Researcher: The target is a Bet v I/major latex protein domain-containing protein from Marchantiales. Its site combines helical surfaces with neighbouring loops.

Target: MPTLVHEVEMEVPAPTVWASLKDQNTIFPKIAPHVFTSIEDIEGPDGVPGSIRKVSFGSIAPGAFVKEKIVDFDMENFSVTAEEIEGGHLLQGFSKWVQKMQVVAVDDVKSKVVLTVEYEYSNQEILERTKGGMTTLFKAFEGYLRHSP

Starting minibinder: MKKRAEFLEEFYEKLKKKLDELLEEYQEKQKKAKEKGKSPKELLELYYEHMDETDDVSEEFHEELLENQ

Modelled complex:
Amino acid sequence: MPTLVHEVEMEVPAPTVWASLKDQNTIFPKIAPHVFTSIEDIEGPDGVPGSIRKVSFGSIAPGAFVKEKIVDFDMENFSVTAEEIEGGHLLQGFSKWVQKMQVVAVDDVKSKVVLTVEYEYSNQEILERTKGGMTTLFKAFEGYLRHSP
Amino acid sequence: MKKRAEFLEEFYEKLKKKLDELLEEYQEKQKKAKEKGKSPKELLELYYEHMDETDDVSEEFHEELLENQ
Repeated sequence: MPTLVHEVEMEVPAPTVWASLKDQNTIFPKIAPHVFTSIEDIEGPDGVPGSIRKVSFGSIAPGAFVKEKIVDFDMENFSVTAEEIEGGHLLQGFSKWVQKMQVVAVDDVKSKVVLTVEYEYSNQEILERTKGGMTTLFKAFEGYLRHSP
Repeated sequence: MKKRAEFLEEFYEKLKKKLDELLEEYQEKQKKAKEKGKSPKELLELYYEHMDETDDVSEEFHEELLENQ
């Protein structure tokens, strides 16, 4: 089964990163407007298995979007798994794109965000750019968190 | 009284403005390339350049934010 794994280190404690992701619908469009115009919860409560969110892309893909279904949510291990169900990578040739994000402690003051993607189809350019975008996003998030009360 | 909050608000407004400028430049390049009959491969290369420039701006702003602690 094809799987992509990518990690981004953050100089922010893991519980802080995880707790702040609850506000990603407000934070991410502010810190990364090239990726996000908006993130909207369109079915069900935010971050609950079975819920659906719609990400409208920013300046990298104006007018494009992806709808994601939350398929797993683990408060104890700081992970969430989402499946793309419309738009996004499915419009780029992929027949499956299931993304798990987990926040892992490195020590009391540092963490890493681990992205694991199960996918079907092969396009190396898109896979590499997904990893690069993840790095850029979470480095921006790191900067935001280190300057916010 | 709210100097840090005003700094961050102005900081992200500058980021958005810069990214909007890059988008406008990209859209003009794309329009001209299509008018000149550029190939699908050449148009895709312009798109990847846009993505790279956008990522560079995001990195520059992140570095600037960390320097202003």

Modeller: The binder lays two helices across that site. All structures and outcomes here are computed, not measured. Each round is compared with the parent, the best design so far.

Researcher: How does Asp52Leu rank against the parent?

Modeller: The parent is predicted to bind far more strongly. Asp52, in the binder's second helix, forms a salt bridge with target Arg129. Leucine cannot pair with that charge, which may be why no reliable pose emerges.

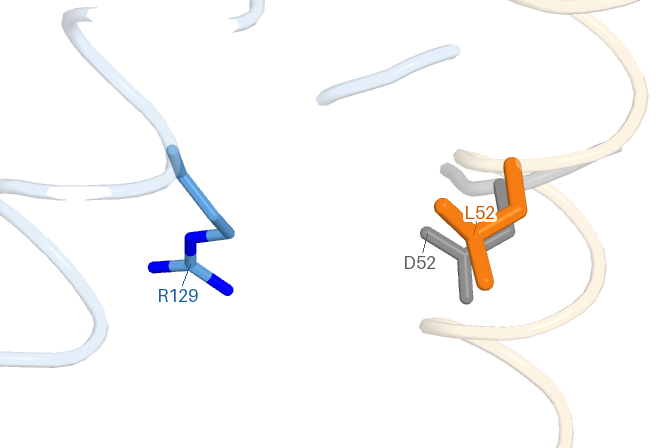
Asp52Leu beside target Arg129, with the old side chain gray, the new one orange and the target's residues blue. Throughout, dashed lines are the polar contacts of just the one model drawn; some don't hold up in repeat predictions, and the text doesn't count them.

Researcher: Weaker or stronger with His62Asn?

Modeller: Stronger in the prediction, so it is carried forward. In the second helix, histidine touches and hydrogen-bonds to target Glu142 and Lys139, the latter through its backbone. Asparagine instead bonds to the target's Thr136 backbone and rests on Ala140, suggesting that a smaller side chain fits this helix better.

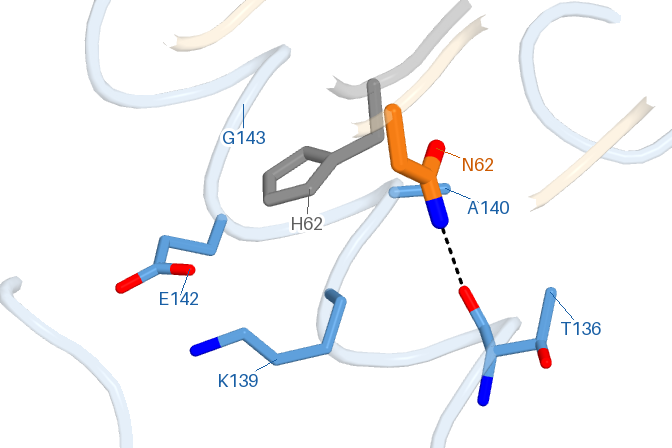
His62Asn with target Thr136, Lys139, Ala140 and Glu142.

Researcher: Is the binder worse after Tyr12Met/Thr54Leu?

Modeller: Yes, predicted binding is far worse, with no dependable pose. In the parent, first-helix Tyr12 lies against target Lys30, Ile31 and Tyr144, while second-helix Thr54 meets target His34 and Ile60. Either replacement could be responsible.

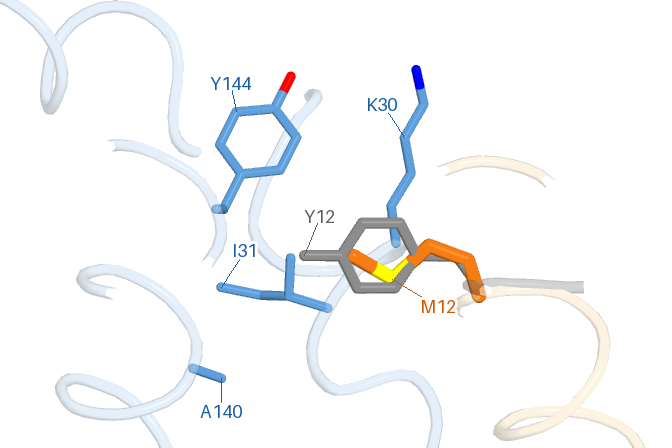
Tyr12Met with target Lys30, Ile31 and Tyr144.

Researcher: Any binding benefit from Ser58Leu?

Modeller: None, it is a large predicted liability. This second-helix serine only grazes target His34 and Thr136, whereas leucine presses on both and on Ala140. Binder Tyr47 gains packing, but contacts with target Pro33, Pro62 and the Ser59 backbone disappear, so the bulk may push the binder off those loops.

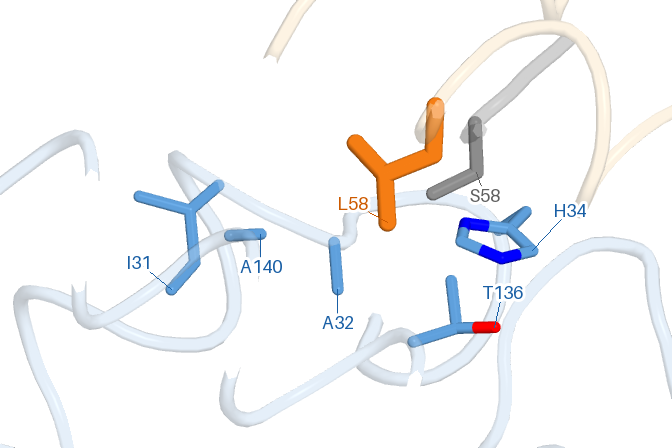
Ser58Leu with target His34, Thr136 and Ala140.

Researcher: Which binds more strongly, Tyr12Val or the parent?

Modeller: The parent, by a wide computed margin. The variant has no trustworthy pose. Short, branched valine probably cannot span target Lys30, Ile31 and Tyr144 as the aromatic ring does.

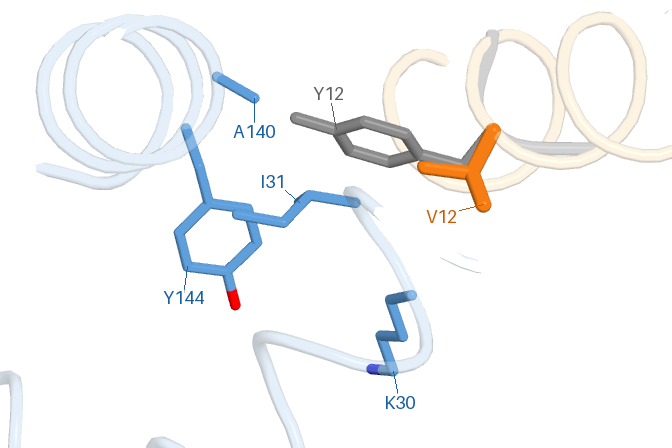
Tyr12Val with target Lys30, Ile31 and Tyr144.

Researcher: Weaker or stronger with Arg4Lys?

Modeller: Neither, as modelled, so the parent stays. Arg4, early in the binder's first helix, touches target His147 and hydrogen-bonds to the backbone there and at Ser148. Lysine keeps the charge without any lasting contact, so those bonds seem dispensable.

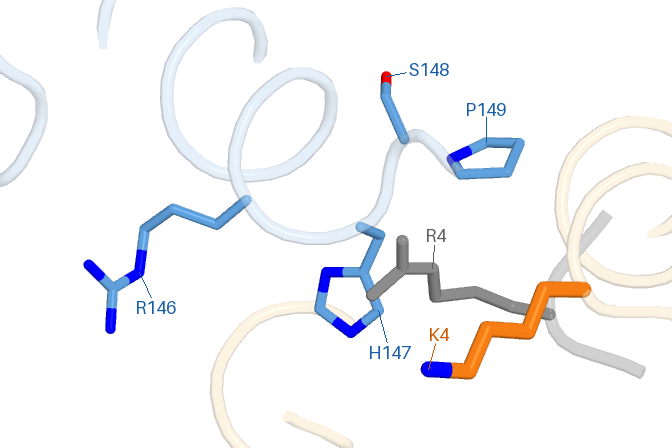
Arg4Lys with target His147 and Ser148.

Researcher: Does Arg4Tyr make a worse binder?

Modeller: Yes, it is predicted to bind worse. Tyrosine trades the contacts with target His147 and Ser148 for packing against Pro149. Since lysine loses those contacts harmlessly, a flexible, positive side chain may be what suits this spot.

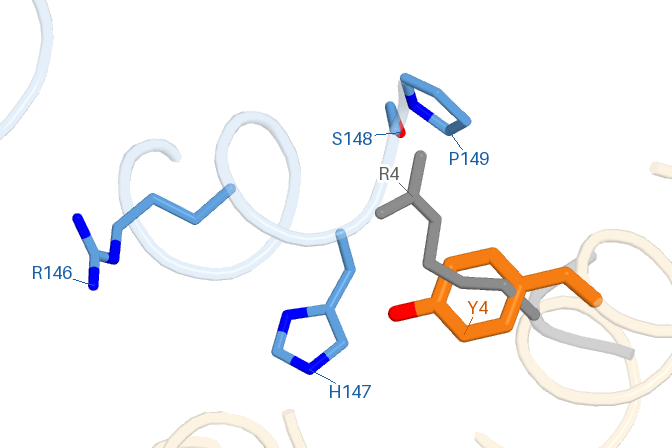
Arg4Tyr with target His147, Ser148 and Pro149.

Researcher: Any benefit from Thr54Ser?

Modeller: Yes, a predicted benefit, and it joins the parent. Lacking threonine's methyl, serine keeps target His34 but leaves Ile60. Binder Asp55 and Glu59 gain hydrogen bonds to target His34 and Thr136 respectively, while binder Asn62 shifts from target Thr136 and Ala140 to the Lys139 backbone. Less bulk may let the helix settle differently.

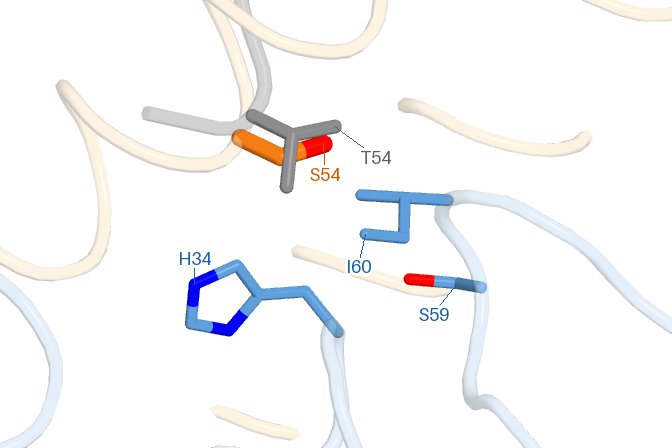
Thr54Ser with target His34, Ser59 and Ile60.

Researcher: How does Ser58Leu rank against this new parent?

Modeller: The parent is expected to bind more strongly. Leucine turns serine's glancing contacts with target His34, Thr136 and Ala140 into packing, and adds Ala32. Binder Tyr47 gains packing on target Ile60, but binder Leu23 again loses target Pro62. Crowding remains a plausible cause.

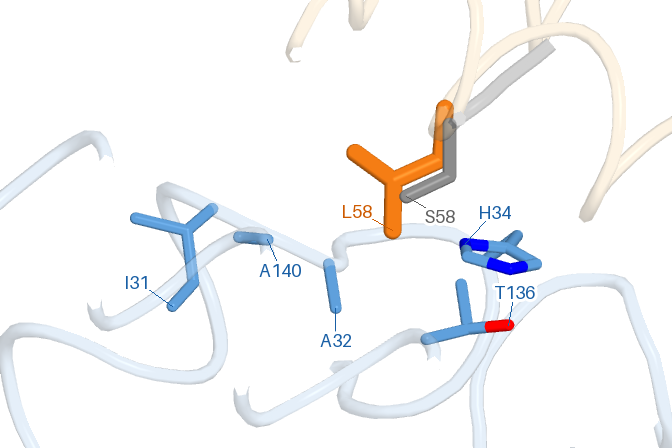
Ser58Leu with target Ala32, His34, Thr136 and Ala140.

Researcher: Weaker or stronger with Tyr12Phe/Tyr48Phe?

Modeller: Weaker, by prediction. Both rings keep their target partners: Lys30, Ile31 and Tyr144 for binder position 12, and Glu125 and Arg129 for position 48 in the second helix. One or both hydroxyls may matter, but the contacts don't show why.

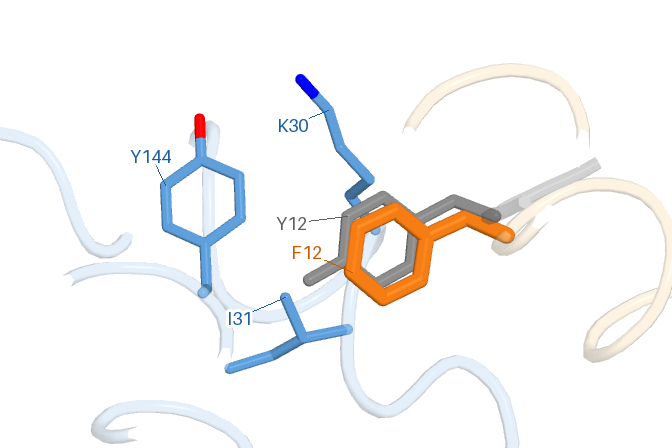
Tyr12Phe with target Lys30, Ile31 and Tyr144.

Researcher: Is the binder worse after Tyr12Leu?

Modeller: Yes, modelled binding is far worse. Leucine still reaches target Lys30, Ile31 and Tyr144, and binder Arg4 and Leu8 even gain contacts, so the contacts alone don't explain it. Tyrosine's flat ring and hydroxyl may provide a fit that aliphatic side chains cannot.

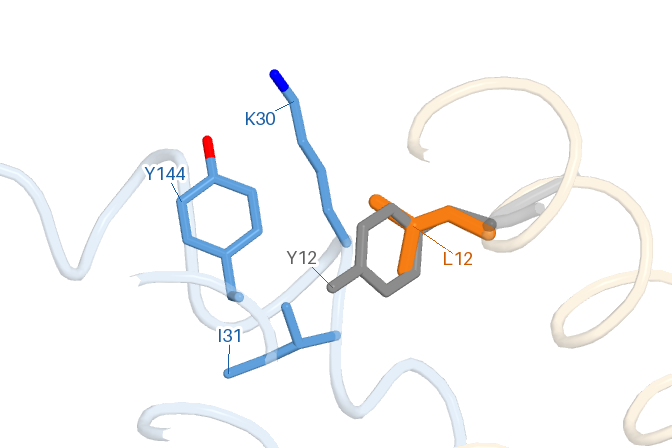
Tyr12Leu with target Lys30, Ile31 and Tyr144.

Researcher: Does His50Tyr/Met51Glu bring any benefit?

Modeller: None, the pair is a predicted liability. In the binder's second helix, Tyr50 stays against target Ile60 and hydrogen-bonds to Ser59, whose backbone the histidine binds. Binder Glu51 replaces packing on target Arg129 with a salt bridge. Despite further gains nearby, the first helix loses contacts with target Pro33, Pro62 and His147, which may outweigh them.

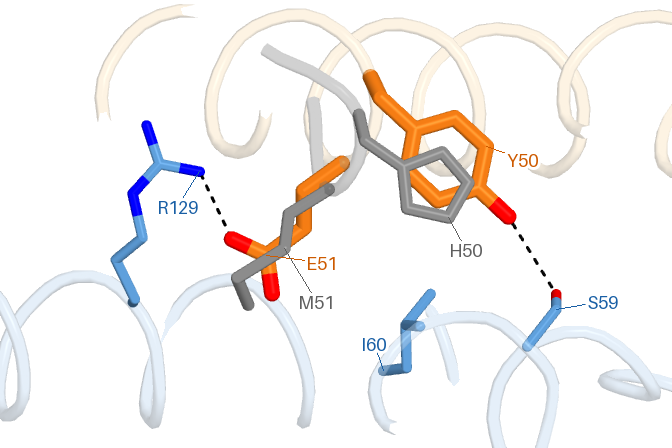
His50Tyr/Met51Glu with target Ser59, Ile60 and Arg129.

Researcher: Which is stronger, Leu65Glu or the parent?

Modeller: The parent, by far, in the prediction. Leu65, late in the binder's second helix, covers target Gly143 and His147, and its backbone hydrogen-bonds to that histidine. Glutamate holds no stable contact and the pose changes, suggesting that this patch wants a nonpolar partner.

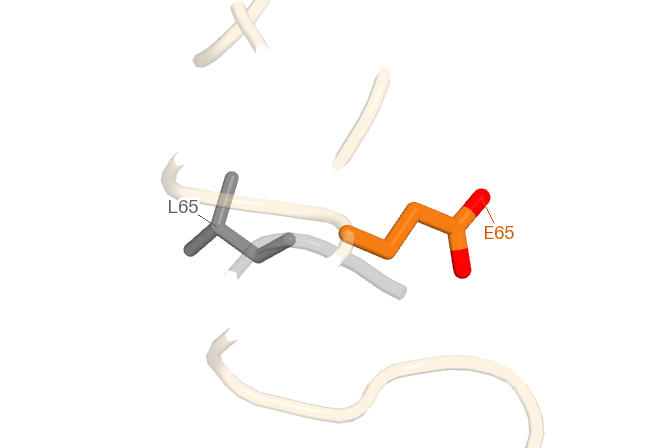
Leu65Glu with the old binder laid onto the new pose and no target residue near enough to draw.

Researcher: Weaker or stronger with Leu65Ile?

Modeller: Neither, as computed, and leucine stays. Isoleucine preserves the packing on target Gly143 and His147 and the backbone bond, though hydrogen bonds rearrange elsewhere. Nonpolar character seems to count more than branching.

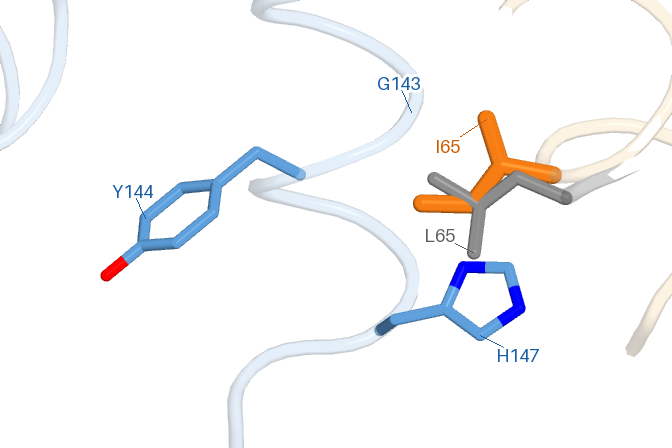
Leu65Ile with target Gly143, Tyr144 and His147.

Researcher: Is the binder worse after Met51Arg?

Modeller: No, predicted binding is about the same, so the parent stands. Methionine leans on target Arg129, while arginine lies against target Ile60 instead, perhaps avoiding the like charge.

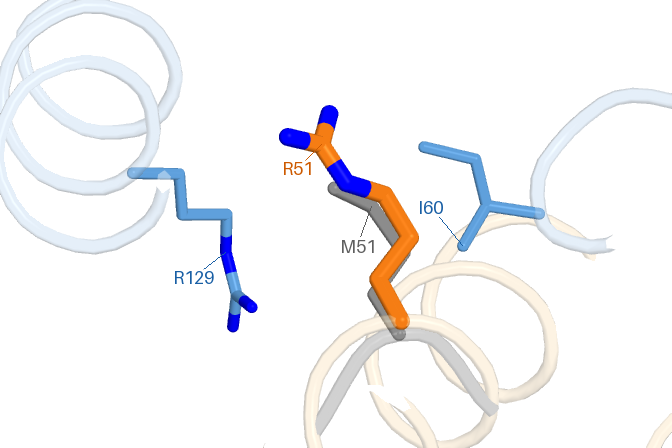
Met51Arg with target Ile60 and Arg129.

Researcher: Any benefit from Asp55Phe/Asn62Thr?

Modeller: Yes, a predicted gain, making this the parent. At binder position 55, a hydrogen bond to target His34 gives way to a ring nestled against His34, Val35, Ile60, Gly133 and Thr136. At position 62, the bond to the target's Lys139 backbone becomes packing on Lys139 and Ala140. Binder Ser58, Glu59 and Leu66 also gain packing. Burying nonpolar surface plausibly helps, but neither edit can be credited alone.

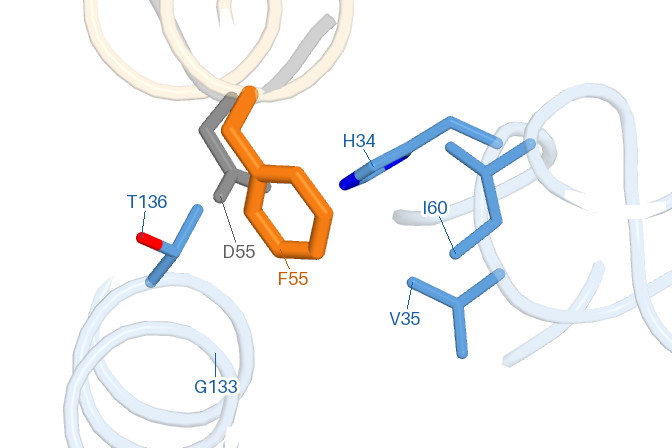
Asp55Phe with target His34, Val35, Ile60, Gly133 and Thr136.

Researcher: How does Lys16Tyr/Leu19Trp rank against the parent?

Modeller: The parent is predicted to be far stronger. Both first-helix positions keep target Pro33, the tryptophan keeps His34, and the tyrosine adds a bond to the target's Lys30 backbone. However, binder Leu15, Leu23 and Tyr47 lose contacts with target Pro33, Pro62 and Ile60 respectively. The larger rings may wedge the surfaces apart.

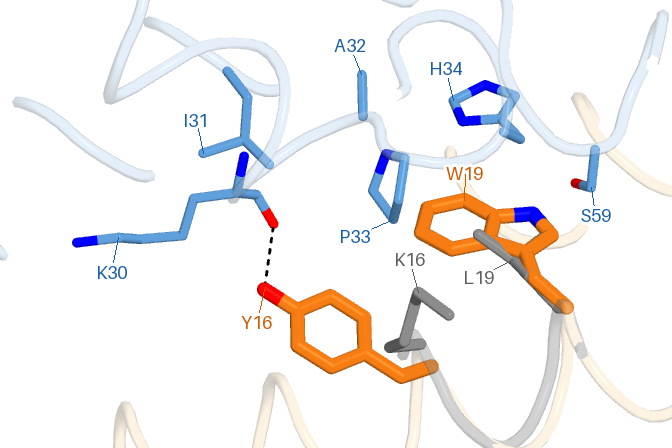
Lys16Tyr/Leu19Trp with target Lys30, Pro33 and His34.

Researcher: Weaker or stronger with Met51Val/Asn68Gln?

Modeller: Neither, in the prediction, so the parent is kept. Its Met51 now rests on target Ile60, which the shorter valine only skims. At the second helix's end, glutamine loses asparagine's backbone bond to target His147, but binder Gln69 gains a bond to that histidine, possibly compensating.

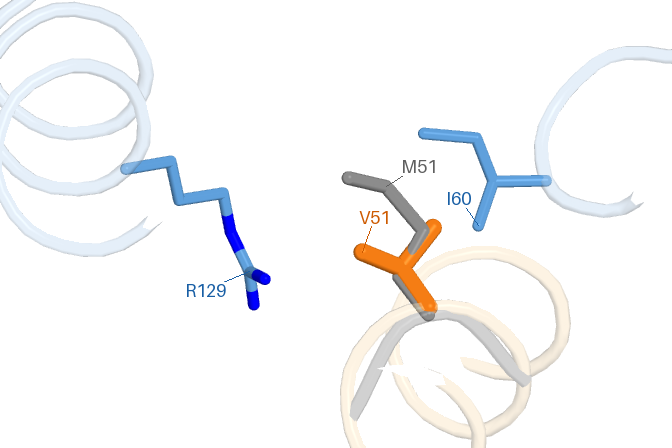
Met51Val with target Ile60 and Arg129.

Researcher: Does Leu8Gln make a worse binder?

Modeller: No, it is expected to bind about equally, and is not carried forward. This first-helix side chain moves from target His147 to Tyr144, while binder Leu66 picks up target Arg146. The position apparently tolerates a polar residue.

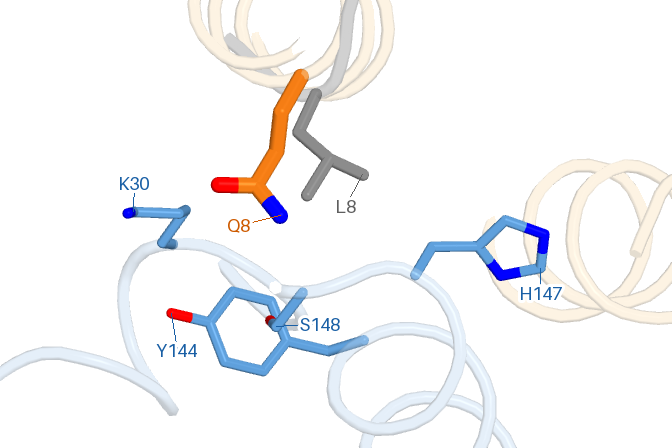
Leu8Gln with target Tyr144 and His147.

Researcher: Which design is best overall?

Modeller: The one carrying Thr54Ser/Asp55Phe/His62Thr relative to the start. It is predicted to bind far better than the starting design, with a confidently modelled interface.

Final design: MKKRAEFLEEFYEKLKKKLDELLEEYQEKQKKAKEKGKSPKELLELYYEHMDESFDVSEEFTEELLENQ

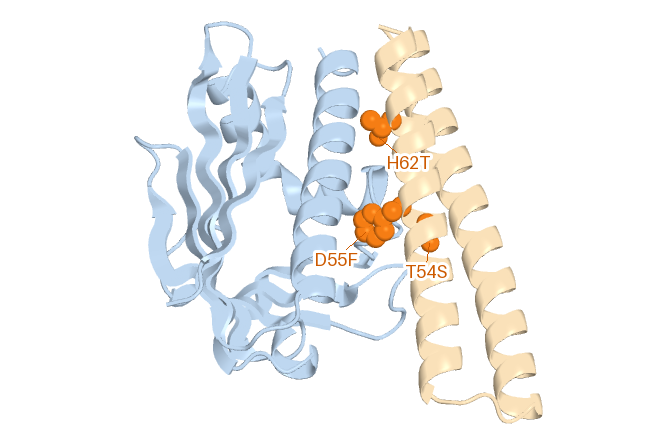
The whole final complex, with the target pale blue, the binder pale orange and side chains that differ from the start as orange spheres.

Researcher: What does this target want from a binder?

Modeller: The predictions favor tyrosine at binder position 12 against target Lys30, Ile31 and Tyr144, aspartate at 52 opposite target Arg129, and leucine or isoleucine at 65 over target Gly143 and His147. They also favor small serines at 54 and 58, and, as a pair, phenylalanine at 55 between the target's loops and helix with threonine at 62 against target Lys139 and Ala140. Binder positions 8 and 51 allow some variety, and 4 accepts arginine or lysine.

They disfavor aliphatic replacements at 12, leucine at 52 or 58, glutamate at 65 and tyrosine at 4, along with the pairs Lys16Tyr/Leu19Trp, His50Tyr/Met51Glu and Tyr12Phe/Tyr48Phe. New local contacts appear to be a poor trade when the binder gives up packing on the target's loop prolines, Pro33 and Pro62.